The target, a bacterial HpcH/HpaI aldolase/citrate lyase family protein: MAIDLMYITNRPEIARIAEKADVDRIFIDMEYIGKGLRQGGMDTVQNHHTIDDIRTIRKCVTKSKIQVRINPIHEAIYDYFDTEDEVHAAVDAGADVLMLPMYRTVADVERFVKAVNGKATTLLLAETIEAADIMQEVVKITEVDEIHLGLNDMHLAKGMKFMFELLADGTVDELCNIIKPSGKKYGFGGIARLGYGTLPAEKIIMDHYRIGSTMAILSRSFCNVDKIEHIDEIRDIFTCEVARIREAEKEYAKFSMEDFDANHQAVIKLVNQIKSTL

The starting minibinder, of 71 residues: EELTEEEIEQIEALEAQLRQFVEEYDDDDDDDYTEESIVAQLVLAVLFNEDVDVSNAMIAVLLQRARELRQ

Backbone model:
Amino acid sequence: MAIDLMYITNRPEIARIAEKADVDRIFIDMEYIGKGLRQGGMDTVQNHHTIDDIRTIRKCVTKSKIQVRINPIHEAIYDYFDTEDEVHAAVDAGADVLMLPMYRTVADVERFVKAVNGKATTLLLAETIEAADIMQEVVKITEVDEIHLGLNDMHLAKGMKFMFELLADGTVDELCNIIKPSGKKYGFGGIARLGYGTLPAEKIIMDHYRIGSTMAILSRSFCNVDKIEHIDEIRDIFTCEVARIREAEKEYAKFSMEDFDANHQAVIKLVNQIKSTL
Amino acid sequence: EELTEEEIEQIEALEAQLRQFVEEYDDDDDDDYTEESIVAQLVLAVLFNEDVDVSNAMIAVLLQRARELRQ
Repeated sequence: MAIDLMYITNRPEIARIAEKADVDRIFIDMEYIGKGLRQGGMDTVQNHHTIDDIRTIRKCVTKSKIQVRINPIHEAIYDYFDTEDEVHAAVDAGADVLMLPMYRTVADVERFVKAVNGKATTLLLAETIEAADIMQEVVKITEVDEIHLGLNDMHLAKGMKFMFELLADGTVDELCNIIKPSGKKYGFGGIARLGYGTLPAEKIIMDHYRIGSTMAILSRSFCNVDKIEHIDEIRDIFTCEVARIREAEKEYAKFSMEDFDANHQAVIKLVNQIKSTL
Repeated sequence: EELTEEEIEQIEALEAQLRQFVEEYDDDDDDDYTEESIVAQLVLAVLFNEDVDVSNAMIAVLLQRARELRQ
């Protein structure tokens, strides 16, 4: 049960390296509407990838899927097209998977899947309290193919101090257990910072295996391509670190549920200790 | 919060690793965010890597060290 690994980039040379290293999805992020307000208006890096970036990446990757995060459901604004036109443009440019962020209602989801009209894989990013609340209804929508739990935005919405509280308090388990009977593919969160930034990747990947999650986002700190001067170093990081993940997965395929449960309890213990001390 | 001599020695070892993780942390990660979340994540990563039993007092010290190192 290999985990689909997703990496955000609009740079063709990085996309080619990631694909060769066996990264499953190149992730183009077009979301910008409302994002600054949601993150407190802080001066943070926001990916302002474009439809043209999809075309560019389409030309250089063939094995990896192109996954595109569109904007939340919206009407035409400020010379930017509405959701339907955005979806159609992304599909026409070569998107394989479309990800809908910040949805809150069943109607949001229905509008999205209707716009996609079977022309791409539909992926919901459940990252709001409302999205969690309607999960039982959403899993019944046949045209929804995949669901990813966005822990960063969800923990902020819940007023939590750090996103792994959602793993420790049973929220991730509850939501994944609602999705699992539907047969839809699901995933959660991202992989932590490198130092051992793919670590506690072993601990987190084991938790993915415990719950049947098959998607995870490689964070910018997995390989920060903007802070590494030499392309050969970037290539070595992707090649080596993705291979380490794949080798670990071969071992996890042999693990018992008892092994996964023990790992989960260790994660809960440390998360709760840190939470109580913050 | 009074630490034992053994806990102080453990803190010193863990602090060396924490410095490395803080130095390597990429503040430009647009999916990770609040300073509290970053500090919590860094301490979590160190503790998972070392696989040691730690007291709440030790965690408080590590969190404070991480905050100081990030200034």

The target's site combines a hydrophobic surface, including F162, F164, L270 and I274, with a polar patch around R220, N224 and K227. All structures and binding effects here are computed, not measured, and may be mistaken. Each design modifies the baseline, the best binder so far.

## Design 1

Is E9A/D28E likely to strengthen binding? Binder E9 has no lasting contact, while D28 engages target V45, R220 and K227.

No, it is probably neutral, and the baseline stays. E28 only grazes R220, suggesting that the aspartate's contacts are dispensable here.

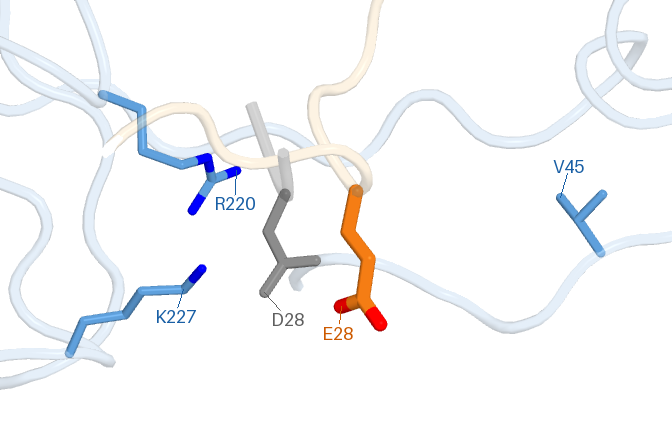
D28E beside target V45, R220 and K227, with the old side chain gray, the new orange and target residues blue. Dashes in these pictures mark polar contacts in a single prediction; the text follows the consensus of the predictions, so the two can differ.

## Design 2

How does E24S/F48Y affect recognition? Binder E24 has no steady partner; F48, in helix 2, rests against target P200, K203, V267 and L270.

Predicted recognition suffers. S24 remains free and Y48 loses V267, perhaps because its hydroxyl suits this largely nonpolar patch poorly.

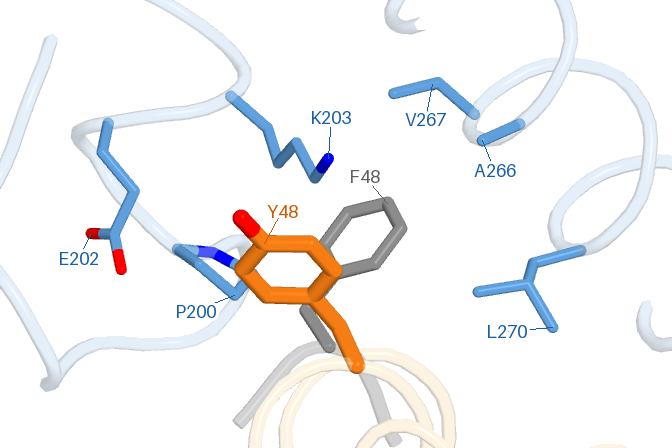
F48Y beside target P200, K203, V267 and L270.

## Design 3

What does E24K/L44I do to affinity? Binder E24 is free, while L44, in helix 2, meets target F164, L270, V271 and I274.

It lowers predicted affinity. K24 finds no partner, and I44 trades target V271 for F162. Branching near the backbone may spoil the fit.

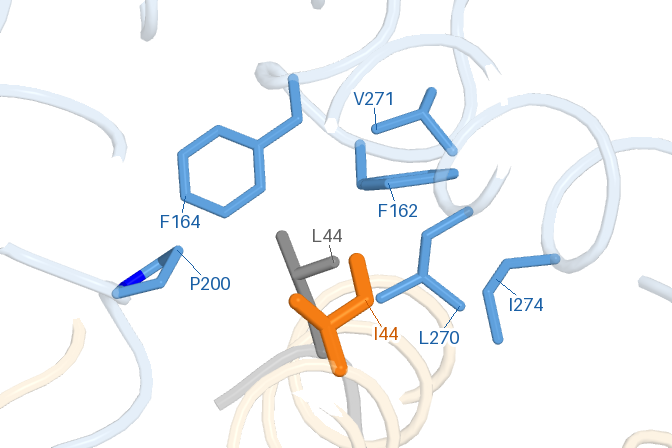
L44I beside target F162, F164, V271 and I274.

## Design 4

Is E24I/L44I, replacing the same free glutamate and packed leucine, a help, a hindrance or neither?

A predicted hindrance. I24 brushes target Y196, and I44 loses target F164 and V271. Two setbacks sharing L44I point toward that substitution, although neither isolates it.

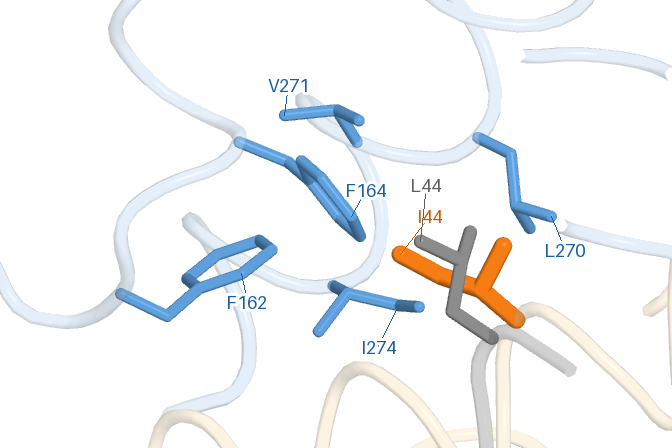
L44I beside target F164, L270, V271 and I274.

## Design 5

Does E36L/F48G help or hurt? Binder E36 forms a salt bridge with target K161, and F48 covers the patch around target V267.

It likely hurts. L36 lies against target K161 and L278, but G48 hardly reaches its neighbours. Lost charge pairing, lost packing or glycine's flexibility could each contribute.

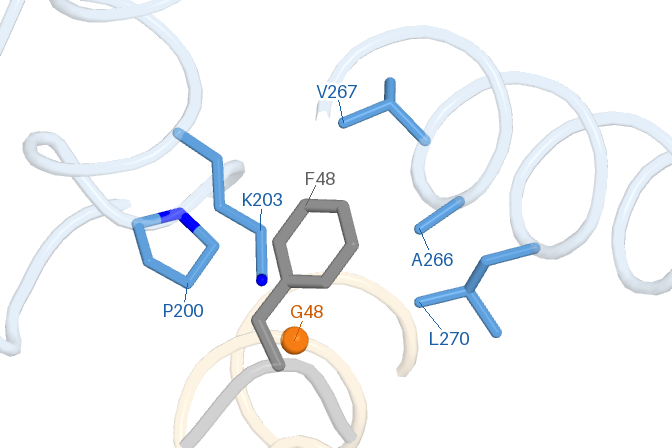
F48G beside target P200, K203, V267 and L270.

## Design 6

Is D31E/S37A/L63R better than the baseline, worse or the same? Binder D31 skims target R69 and N152, S37 meets target F162, and L63 rests on target T277 and L278.

Far worse, by prediction. No reliable pose emerges, so contacts cannot explain why.

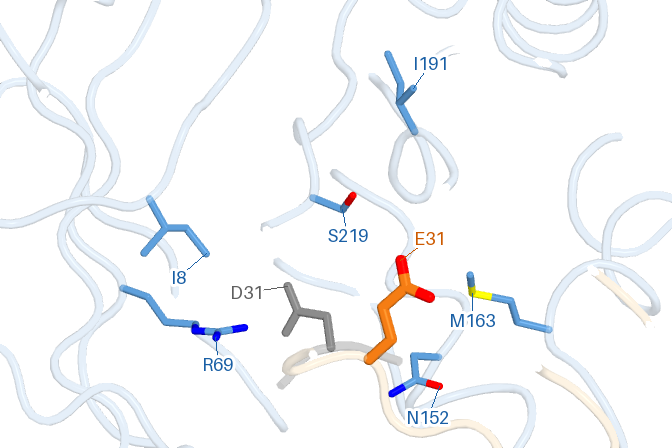
D31E overlaid on the baseline pose, near target R69 and N152.

## Design 7

Is Y33Q/F48L likely to strengthen binding? Binder loop residue Y33 grazes target M42 and N152; F48 contacts target P200, K203, V267 and L270.

Yes, the predicted gain is large, and this becomes the baseline. L48 keeps those partners, while Q33 brushes target N152 and M163. Leucine may fit more comfortably than a ring, but either substitution could be responsible.

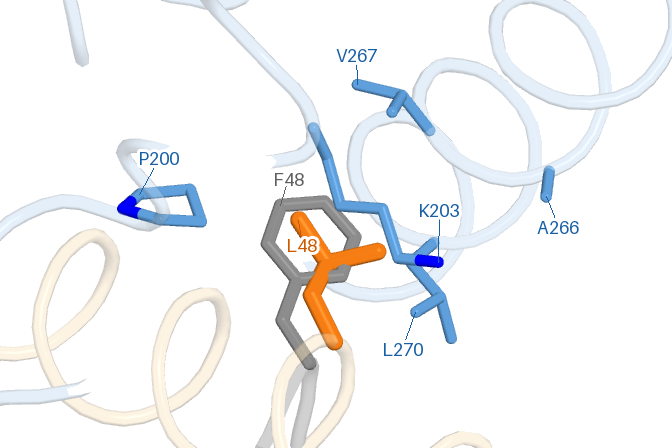
F48L beside target P200, K203, V267 and L270.

## Design 8

What happens to recognition with E24L/L44V/N56Y? Binder E24 is unengaged, L44 sits on the hydrophobic surface, and N56 hydrogen-bonds to target Q273.

Modelled recognition suffers greatly. L24 gains target Y196, Y56 meets Q273 without the hydrogen bond, and V44 exchanges target L270 and V271 for F162. Valine, branched like isoleucine, may share its poor fit.

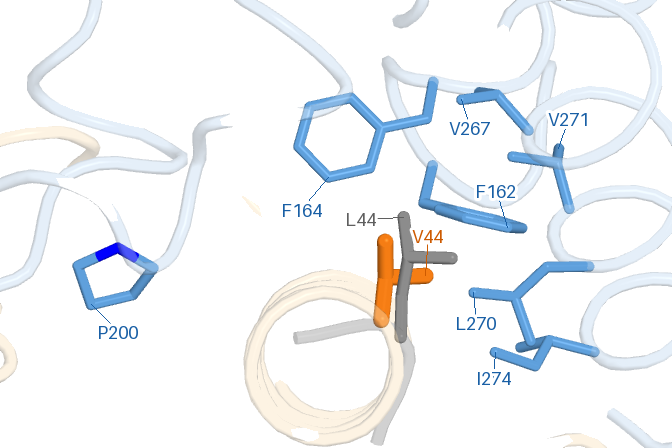
L44V beside target F162, F164, L270 and V271.

## Design 9

How does L48Y/V54Q/L63Q change affinity? Binder L48 covers target V267, V54's backbone bonds to target Q273, and L63 meets target T277 and L278.

Expected affinity falls sharply, and the binder cannot be placed with confidence. Making these nonpolar side chains more polar may be the cause.

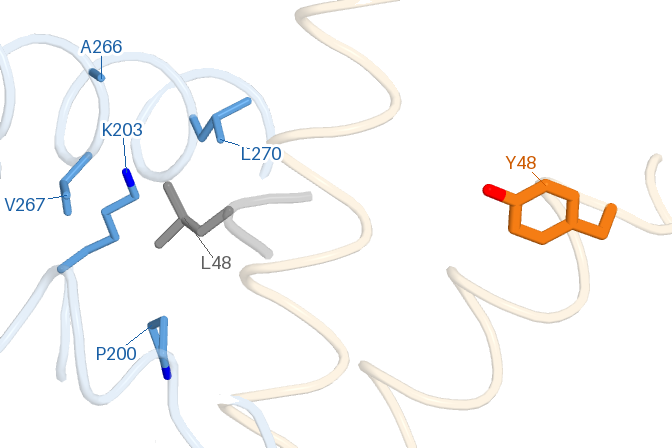
L48Y overlaid on the baseline pose, near target P200, V267 and L270.

## Design 10

What is your verdict on D26H/D31A/Q33L? In the binder's loop, D26 bonds to target N224 and K227, D31's backbone bonds to target N152, and Q33 makes only glancing contacts.

Neither help nor hindrance is predicted, so the baseline stays. H26 skims target S221 and N224, A31 disengages, and L33 grazes N152. These loop bonds seem to contribute little overall.

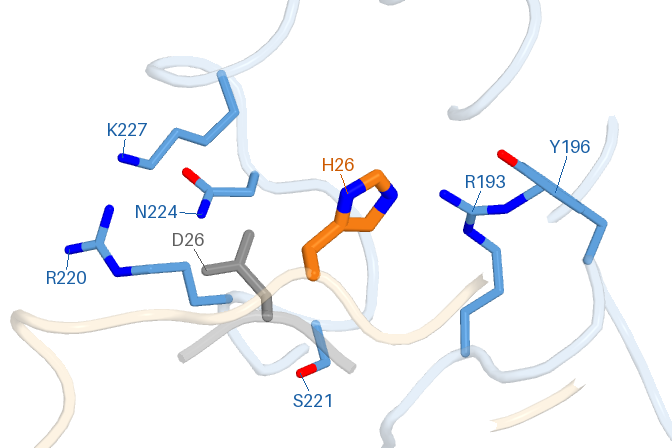
D26H beside target S221, N224 and K227.

## Design 11

Does D32G/T34S/V52A help or hurt? In the binder's loops, D32 leans on target Q39, T34 brushes target K161, and V52 has no stable contact.

It is predicted to help and becomes the baseline. G32 lightly touches target Q39, T44 and L156, S34 still brushes K161, and A52 grazes target L270. Such faint contacts do not explain the gain.

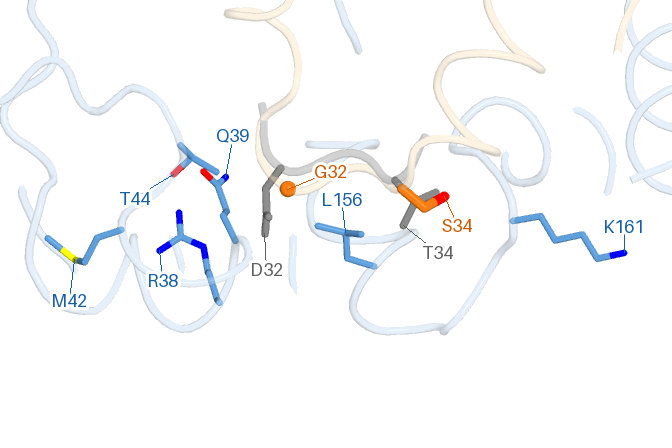
D32G/T34S beside target Q39, T44, L156 and K161.

## Design 12

Is A40M/L44N/A45G better, worse or the same? Along binder helix 2, A40 meets target F162 and L278, L44 meets target F164, V271 and I274, and A45 skims target L194 and P200.

Computed binding is far worse. The pose shifts: M40 adds I274, and N44 and G45 bond to target T198's backbone. N44 loses F164 and V271, so the new bonds probably cannot replace hydrophobic packing.

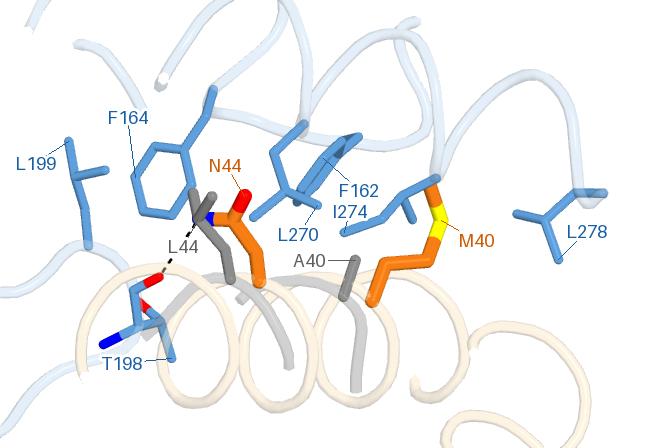
A40M/L44N beside target F162, F164, T198 and I274.

## Design 13

Is Y25V/L48Q/N49A likely to tighten binding? Binder Y25 grazes target L194 and S221, L48 nestles against target K203, I204, V267 and L270, and N49 meets target P200.

No, it probably weakens it greatly. The binder shifts, and none of the new residues holds a contact, plausibly because a hydrophobic anchor is gone.

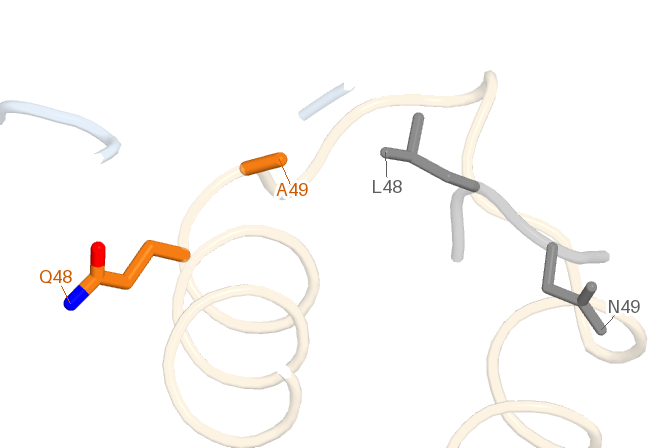
L48Q/N49A, with the baseline binder overlaid on the variant's pose.

## Design 14

How does recognition respond to L47F/I59L? Binder L47 touches target L270, and I59, in helix 3, spans target Q273, I274 and T277.

Predicted recognition suffers. F47 keeps L270, but L59 loses T277 and binder V43 loses I274. Shape seems to matter even among hydrophobic residues.

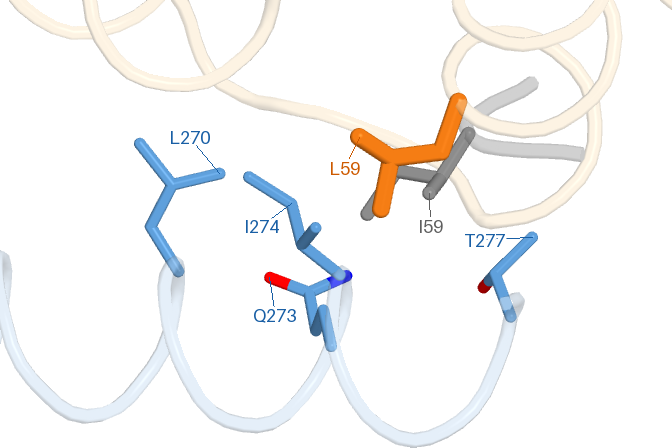
I59L beside target Q273, I274 and T277.

## Design 15

What does E24K/D51R/L63R do to affinity? Binder E24 now engages target L194 and G195, D51 pairs with target K203, and L63 rests on target T277 and L278.

It greatly lowers predicted affinity, leaving no trustworthy pose. R51 may repel K203, and R63 may put charge where nonpolar packing is needed.

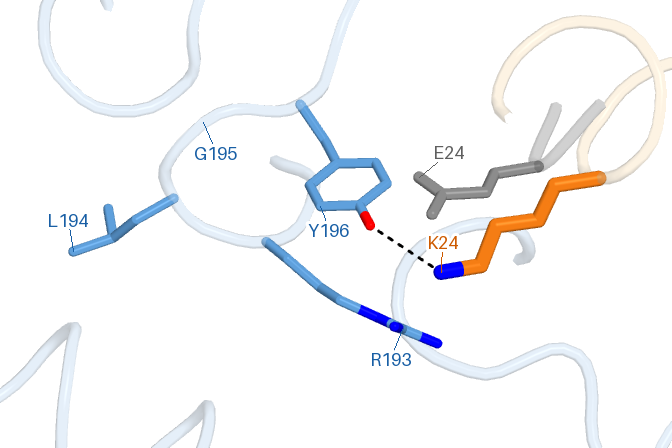
E24K beside target L194, G195 and Y196.

## What this target wants

The best overall is design 11, which carries D32G/Y33Q/T34S/F48L/V52A and is predicted to bind far better than the start: EELTEEEIEQIEALEAQLRQFVEEYDDDDDDGQSEESIVAQLVLAVLLNEDADVSNAMIAVLLQRARELRQ

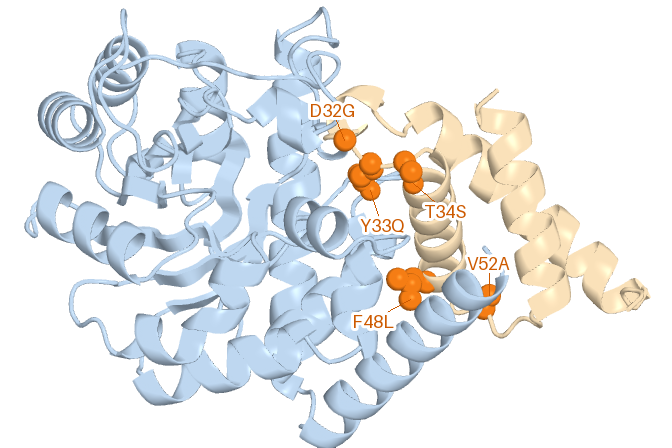
The final complex, with the target pale blue, the binder pale orange and substituted side chains as orange spheres.

The predictions favor a hydrophobic face on binder helix 2, with L44 against target F164, V271 and I274, and L48 against target I204, V267 and L270. Binder A40, L47, I59 and L63 extend this nonpolar contact. Acidic binder residues flank it: D51 and D53 pair with target K203 and K269, while the more tolerant loop around binder D26 and D28 meets target R220 and K227.

The predictions disfavor isoleucine, valine or asparagine at binder position 44, tyrosine, glycine or glutamine at 48, and arginine or glutamine at 63. Since every design combines substitutions, each of these preferences remains an inference.